Student: A tryptophan lies on a strand of bacterial acylphosphatase, just past a run of acidic residues and valines and beside a helix. That is the site our nanobody faces.

The target is: MSNSFEDVEVKLERARLTLRILGQVQGVGFRFFIRKAVAGLPIDGWVRNEDDGTVSIVAEGPVEELNKLLEAVSEGPDEAEVDDVEVSWTSAFGDFEGFRVKLW

The starting nanobody is: QVQLVESGGGLVQAGDSLRVSCAGSGFSLGIYAMGWFRQAPGKEREFVASINRRGSTDYADSVRGRFTISRDNAESMMYLQMNSLKPEDTAVYYCAASTRTFKLFSDPEGYAYWGQGTQVTVSS

Predicted complex (target, then binder):
């Protein structure tokens, strides 16, 4: 009883997920793909193209939902070639209002 | 927070088989590139095997053909099946998780999370 309750609490625990996506990932609809993937989910944060050709995501929400985002990112849209994903988990701290596509 | 716990170690005879397991808690282990390392007394921790999110694997030459790394994403478990064990396989075996989903590292510095280890002893 207590172990299954603790398992549910861990899955619902809020966290911050920071991702750096490497590959042929810009100019292929990746940011739009991510916006669609998080639509209707309790995930706040942002996605941005970086000057070095990578895509960055910072996302906050329940761990279970963030894992869904990470699964989607690791596959990417059809036109992308995801070579790797750098993953960092930290405590939720940000003051995000929704999920935004950043231009800068 | 990722926590890794190894199990399944023990004392076996040369030529025997043994499977060690790694359980993850907190997050799904199937997302990350994962590895097995081992450390014998008085030696540095050495690479044994690795597996990435797509199921690609790499092995140290000393174990290739005898050891098999695998995982069960549904149970958030990783395994190392060790066949044809030799006394020189005696070591503490550690599982480790990378911060990368696809890149495979044979260097311990590529891994951010480590278990406490499980002892495997192979007697002649």
């Amino acid at each position: 009883m207590s172990n299954s309750f603790e398992d549910v609490e861990v899955k619902l625990e809020r966290a911050r997920l920071t991702l750096r996506i490497l590959g042929q990932v810009q100019g292929v609809g990746f940011r739009f793909f991510i916006r669609k993937a998080v639509a209707g989910l309790p995930i706040d944060g942002w996605v941005r193209n970086e000057d070095d050709g990578t895509v960055s995501i910072v996302a906050e929400g329940p761990v279970e939902e963030l894992n869904k985002l990470l699964e989607a990112v690791s596959e990417g849209p059809d036109e992308a070639e995801v070579d790797d994903v750098e993953v960092s988990w930290t405590s939720a701290f940000g003051d995000f209002e929704g999920f935004r596509v950043k231009l800068w | 927070q990722v926590q890794l716990v190894e199990s399944g170690g023990g004392l076996v005879q040369a030529g025997d088989s043994l499977r060690v397991s790694c359980a993850g808690s907190g997050f799904s282990l199937g997302i990350y590139a994962m590895g097995w390392f081992r450390q014998a007394p008085g030696k540095e921790r050495e690479f044994v095997a690795s597996i990435n999110r797509r199921g690609s694997t790499d092995y140290a030459d000393s174990v290739r053909g005898r050891f098999t790394i695998s995982r069960d994403n549904a149970e958030s478990m990783m395994y190392l099946q060790m066949n044809s064990l030799k006394p020189e396989d005696t070591a503490v075996y550690y599982c480790a998780a990378s911060t990368r989903t696809f890149k495979l590292f044979s260097d311990p510095e590529g891994y951010a999370y480590w278990g406490q280890g499980t002892q495997v002893t192979v007697s002649s």

How do they meet?

Tutor: Every structure and binding change here is a computational prediction, not an observation. The binder's CDR3 pairs backbone to backbone with target V85 and V87, while CDR1 reaches target W89 and the helix at L70 and E71. Numbering is sequential along each chain, and all edits are to the binder.

Student: R54 in CDR2 only grazes target V82. If we make R54T, do we lose predicted affinity?

Tutor: Yes, it falls. The mutant has no reliable pose, and so faint a contact does not explain the loss.

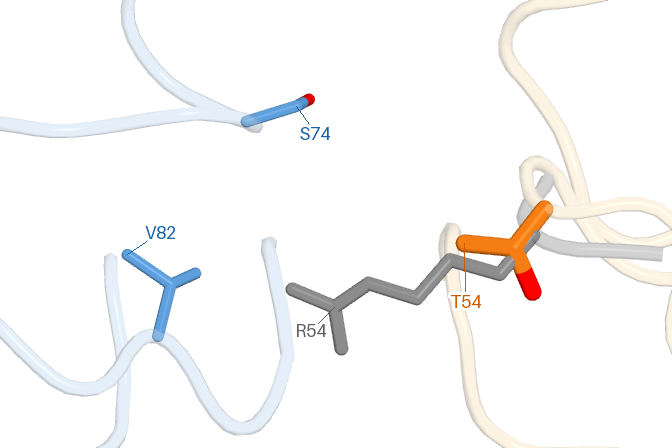
R54T near target S74 and V82, with the old side chain gray, the new one orange and target residues blue. Only one of the repeated predictions is pictured each time, with dashes for its possible hydrogen bonds; some don't hold up in repeat predictions, and the text doesn't count them.

Student: Binder T99 pairs with target V87, T101 hydrogen-bonds to D84 and V85, and K103 brushes D84. Is the binder improved by T99F, T101A and K103E?

Tutor: It appears not; predicted binding worsens, and the placement is uncertain. Alanine lacks threonine's hydroxyl and some of its bulk against V85, but any of the three could be responsible.

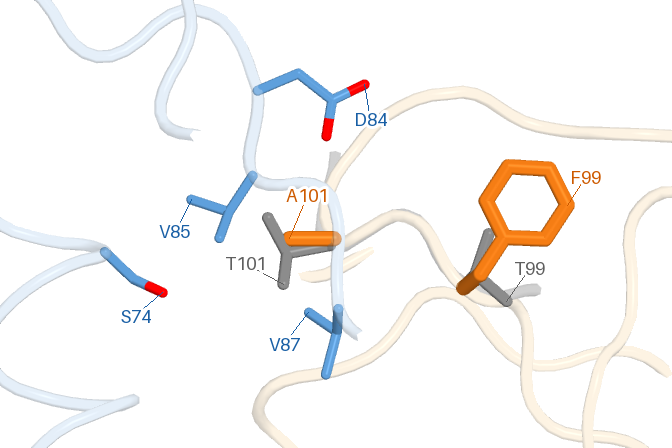
T101A and T99F beside target D84, V85 and V87.

Student: Binder R100 forms salt bridges with target D84 and E86. True or false: R100I would favor binding.

Tutor: False; it is predicted to disfavor binding strongly. No dependable pose emerges. Isoleucine is uncharged, so it probably leaves both carboxylates without their partner.

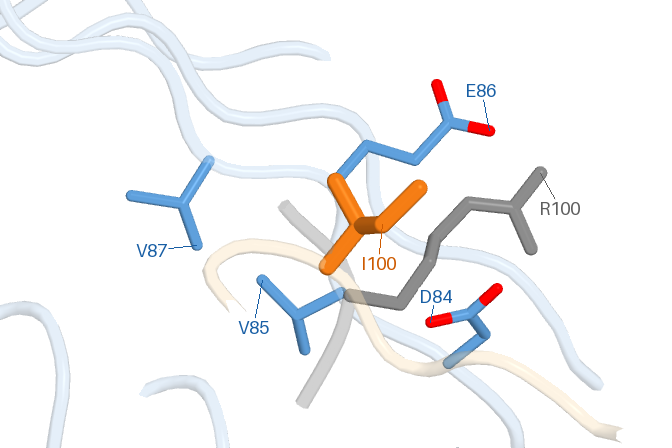
R100I beside target D84 and E86.

Student: F27 in CDR1 rests against target V63 and W89. Would F27Y tighten or loosen the grip?

Tutor: Neither, likely, in the model. Tyrosine lies against target N67 instead, perhaps trading one contact for a comparable one. The starting design remains the incumbent.

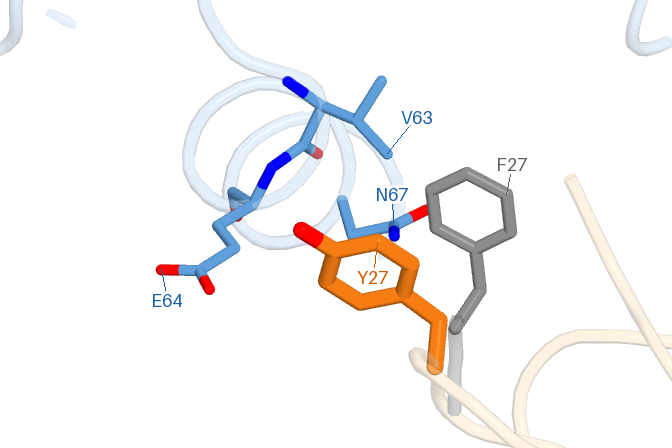
F27Y near target V63 and N67, with the old binder laid onto the new pose.

Student: Binder L29 and G110 have no lasting target contact, and K103 brushes D84. Tell me whether L29F, K103E and G110D leave binding better or worse.

Tutor: Neither; predicted binding looks about equal, so they are not kept. E103 makes a backbone hydrogen bond to target D84 but also brings a like charge close, and these effects may cancel.

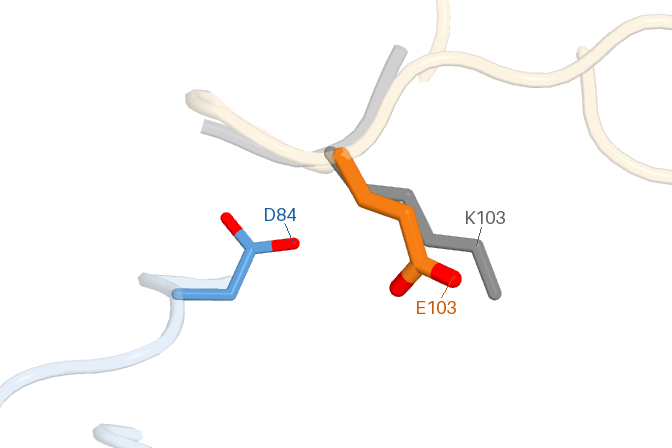
K103E beside target D84.

Student: Binder F27 touches target V63 and W89, S28 grazes N67, and R100 bridges the acids. If we make F27I, S28T and R100K, do we lose affinity?

Tutor: Yes, predicted affinity falls sharply, with no trustworthy pose. Lysine keeps the charge but may not span both acids as arginine's broad guanidinium group does. The CDR1 edits could also contribute.

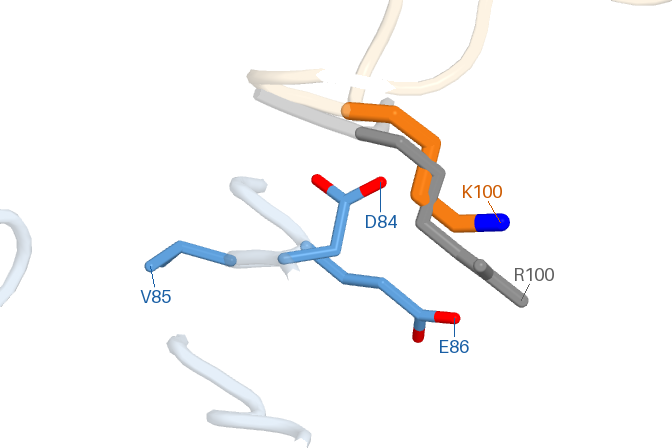
R100K beside target D84, V85 and E86.

Student: Binder R53 forms a salt bridge with target E71 and touches S74, while T101 and F102 lie against V85 and D84. Do R53L, T101H and F102L improve the binder?

Tutor: It appears not; modelled binding worsens, and the pose is unresolved. Losing the salt bridge or crowding the strand with histidine might explain it.

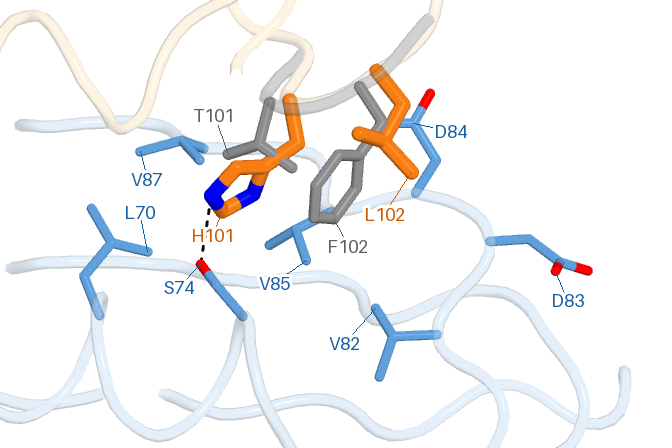
T101H and F102L near target D83, D84 and V85.

Student: Back to binder R100, paired with target D84 and E86. True or false: R100L would favor binding.

Tutor: False; expect much weaker binding. The model cannot place this mutant reliably. Leucine fares like isoleucine despite different branching, which points to the lost salt bridges.

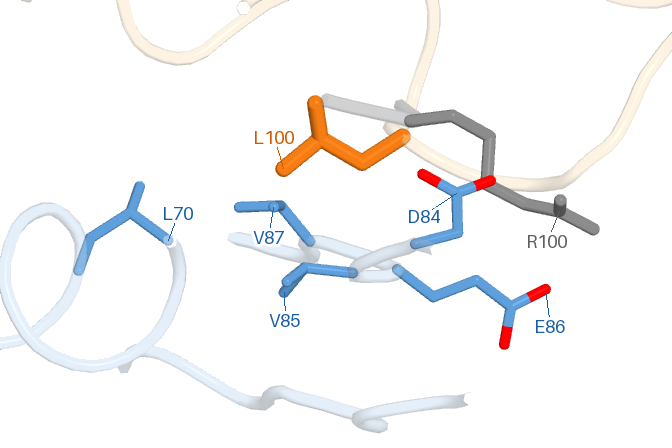
R100L laid onto the earlier design's pose, near target D84 and E86.

Student: Binder F27 touches target V63 and W89, T99 pairs with V87, and F102 lies on D84. Do F27Y, T99Y and F102L leave binding better or worse?

Tutor: Better, by prediction, and this becomes the incumbent. Y27 touches target V63, N67 and W89, Y99 keeps the backbone pairing, and L102 reaches D83 as well as D84. Binder G26 gains a backbone hydrogen bond to target N67. The broader contact may help, though no single edit can take the credit.

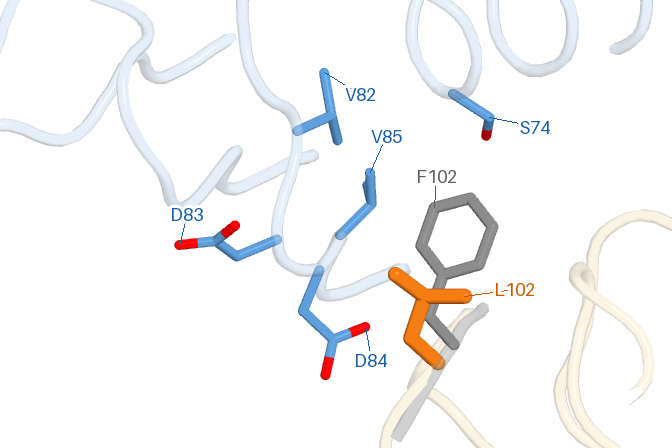
F102L beside target V82, D83 and D84.

Student: Binder L102 now sits against target D83 and D84. If we revert it with L102F, do we lose affinity?

Tutor: Yes, computed affinity falls, so leucine is preferred in this background. Phenylalanine keeps the same partners, and binder R53 even regains its salt bridge to target E71, so the contacts do not explain the loss.

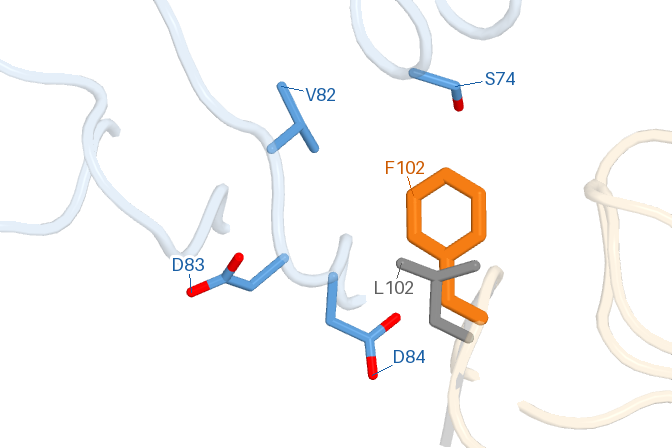
L102F beside target D83 and D84.

Student: Binder Y99 pairs with target V87, T101 hydrogen-bonds to D84 and V85, and L102 touches D83 and D84. Is the incumbent improved by Y99Q, T101V and L102F?

Tutor: It appears so; predicted binding improves, and all three carry forward. Q99 adds a side-chain hydrogen bond to the backbone of target V87. V101 gives up the hydroxyl's bonds but keeps the backbone bonds and packing against V85. Binder G26 and R53 lose contact with target N67 and S74, and F102 no longer reaches D83. Since L102F alone hurts, the gain probably comes from glutamine, valine or both.

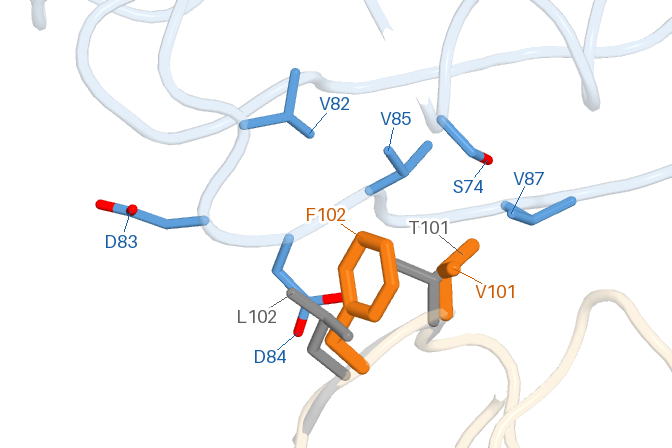
T101V and L102F near target D83, D84 and V85.

Student: Binder G26 now has no stable partner, Y32 touches target V87 and hydrogen-bonds to W89, and F102 lies on D84. True or false: G26R, Y32P and F102D would favor binding.

Tutor: False; predicted binding is far worse, with no credible pose. Proline removes the ring and hydroxyl and may distort CDR1, while aspartate could repel target D84.

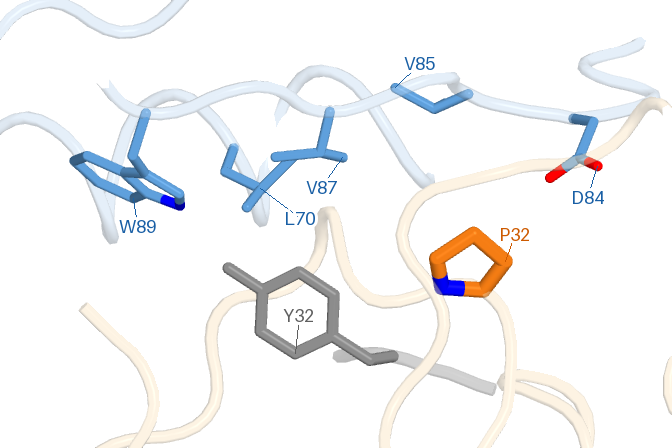
Y32P laid onto the earlier design's pose, near target L70, V87 and W89.

Student: Y113 in CDR3 only skims target W89. Would Y113G tighten or loosen the grip?

Tutor: Tighten it, the model says, making this the incumbent. Glycine has no lasting target contact, but binder Y32 now also rests against target L70. Removing the ring may let neighboring loops settle more closely.

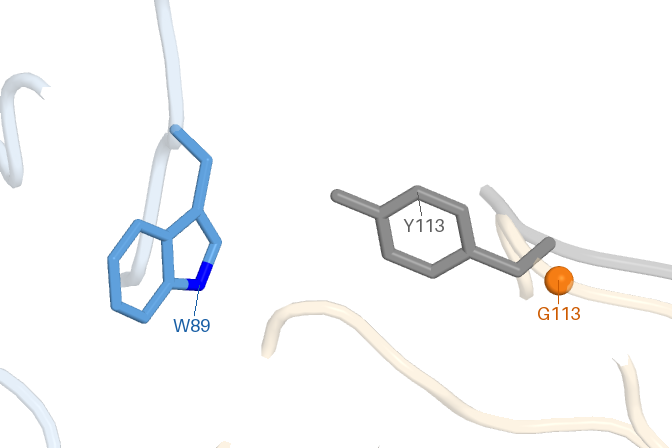
Y113G near target W89.

Student: Binder Q99 bonds to target V87, V101 nestles against V85, and the K103 backbone bonds to D84. Tell me whether Q99F, V101A and K103E leave binding better or worse.

Tutor: Far worse, as modelled. The backbone bonds survive, but the pose shifts, glutamine's extra bond and valine's packing vanish, and binder Y32 leaves target L70. E103 also puts negative charge near D84. Backbone pairing alone seems insufficient.

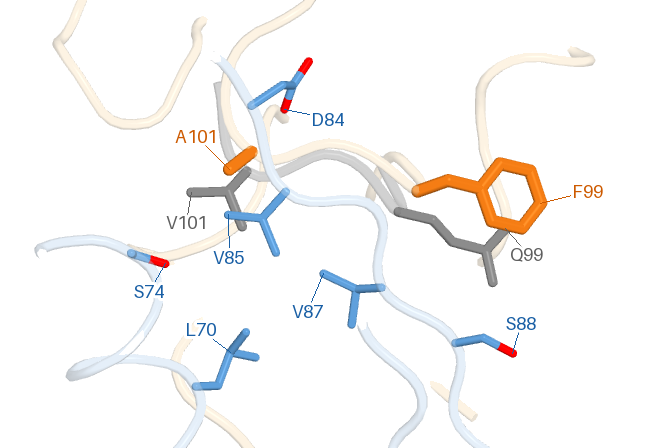
V101A and Q99F beside target D84, V85 and V87.

Student: Take binder V101 alone, against target V85. If we make V101N, do we lose affinity?

Tutor: Yes, predicted affinity drops steeply, and no pose is convincing. Valine and threonine are both beta-branched and suit an extended strand. Asparagine lacks that shape, and its amide may be costly to bury here.

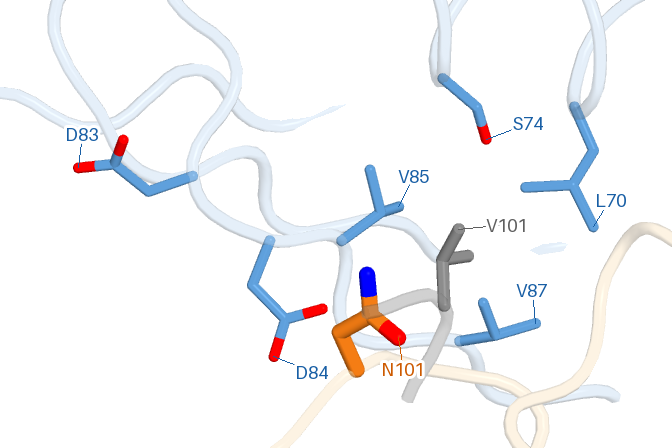
V101N laid onto the earlier design's pose, near target L70, S74 and V85.

Student: Binder S28 now lightly touches target E71. Is the binder improved by S28T?

Tutor: It appears not; predicted binding hardly changes, and serine stays. Threonine just brushes target N67, so the added methyl probably finds little to do at this rim.

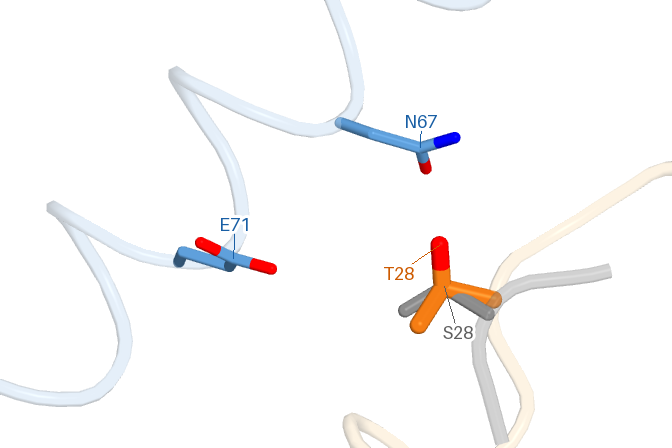
S28T near target N67 and E71.

Student: Binder R54 now hydrogen-bonds to the backbone of target V82, Q99 bonds to V87, and V101 touches V85. True or false: R54I, Q99R and V101I would favor binding.

Tutor: False; the predicted loss is large. The pose shifts, I54 lets go of the target, and R99 keeps only the backbone pairing. Binder I101 and R53 gain contacts with target S74, apparently too little to offset the lost hydrogen bonds. The bulkier I101 might also push the loop out of place.

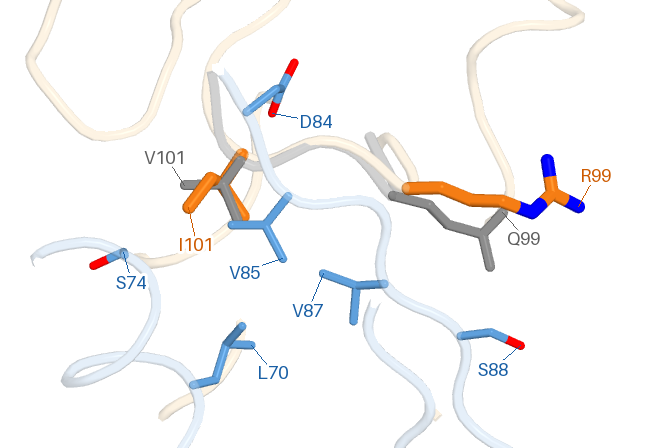
V101I and Q99R near target S74, V85 and V87.

Student: Binder I31 leans on target L70 and E71, R100 bridges D84 and E86, and F102 lies on D84. Would I31T, R100M and F102L tighten or loosen the grip?

Tutor: Loosen it greatly, by prediction. M100 still touches both acids but forms no salt bridges, while L102 retains its D84 contacts. In the shifted pose, T31 moves to target V87 and W89, binder Y32 loses L70 and its bond to W89, and R54 loses its bond to V82. The missing charge is a likely cause, though it is not isolated here.

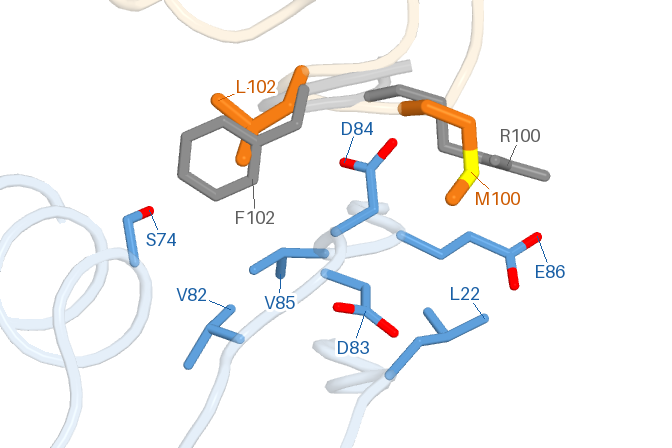
R100M and F102L beside target D84 and E86.

Student: Which design comes out best overall?

Tutor: The incumbent carrying F27Y, T99Q, T101V and Y113G. It is predicted to bind far better than the start, with a confidently modelled interface.

Its sequence is: QVQLVESGGGLVQAGDSLRVSCAGSGYSLGIYAMGWFRQAPGKEREFVASINRRGSTDYADSVRGRFTISRDNAESMMYLQMNSLKPEDTAVYYCAASQRVFKLFSDPEGYAGWGQGTQVTVSS

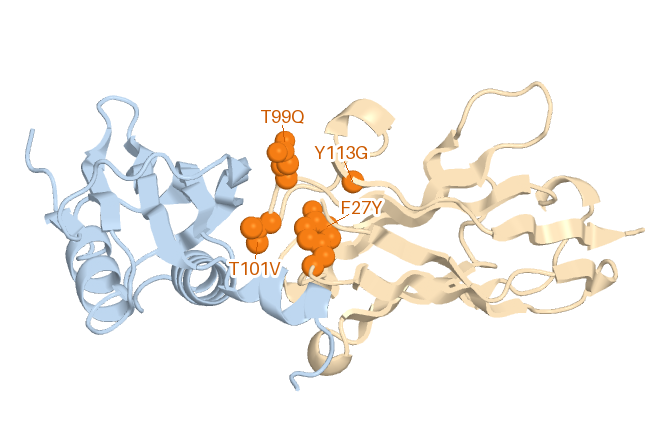
The final complex, with the target pale blue, the binder pale orange and side chains that differ from the start as orange spheres.

Student: So what does this target want from a binder?

Tutor: The predictions favor a CDR3 whose residues 99 to 103 make backbone hydrogen bonds along the target strand from D84 to V87. They favor arginine at binder 100 to bridge target D84 and E86, and a compact beta-branched residue at 101 against V85. Glutamine at 99 can add a bond to the V87 backbone, though its benefit is not separated from valine's. Position 102 accepts leucine or phenylalanine, with leucine ahead in the one direct comparison.

Around that core, the favored design sets binder I31 and Y32 against target L70, bonds the Y32 side chain to W89, keeps arginine at 54 near V82, and has glycine at 113. The predictions argue most clearly against aliphatic replacements for R100 and asparagine at 101, and also against threonine at 54. Alanine or larger residues at 101, proline at 32 and aspartate at 102 look unfavorable too, though only on the evidence of combined edits.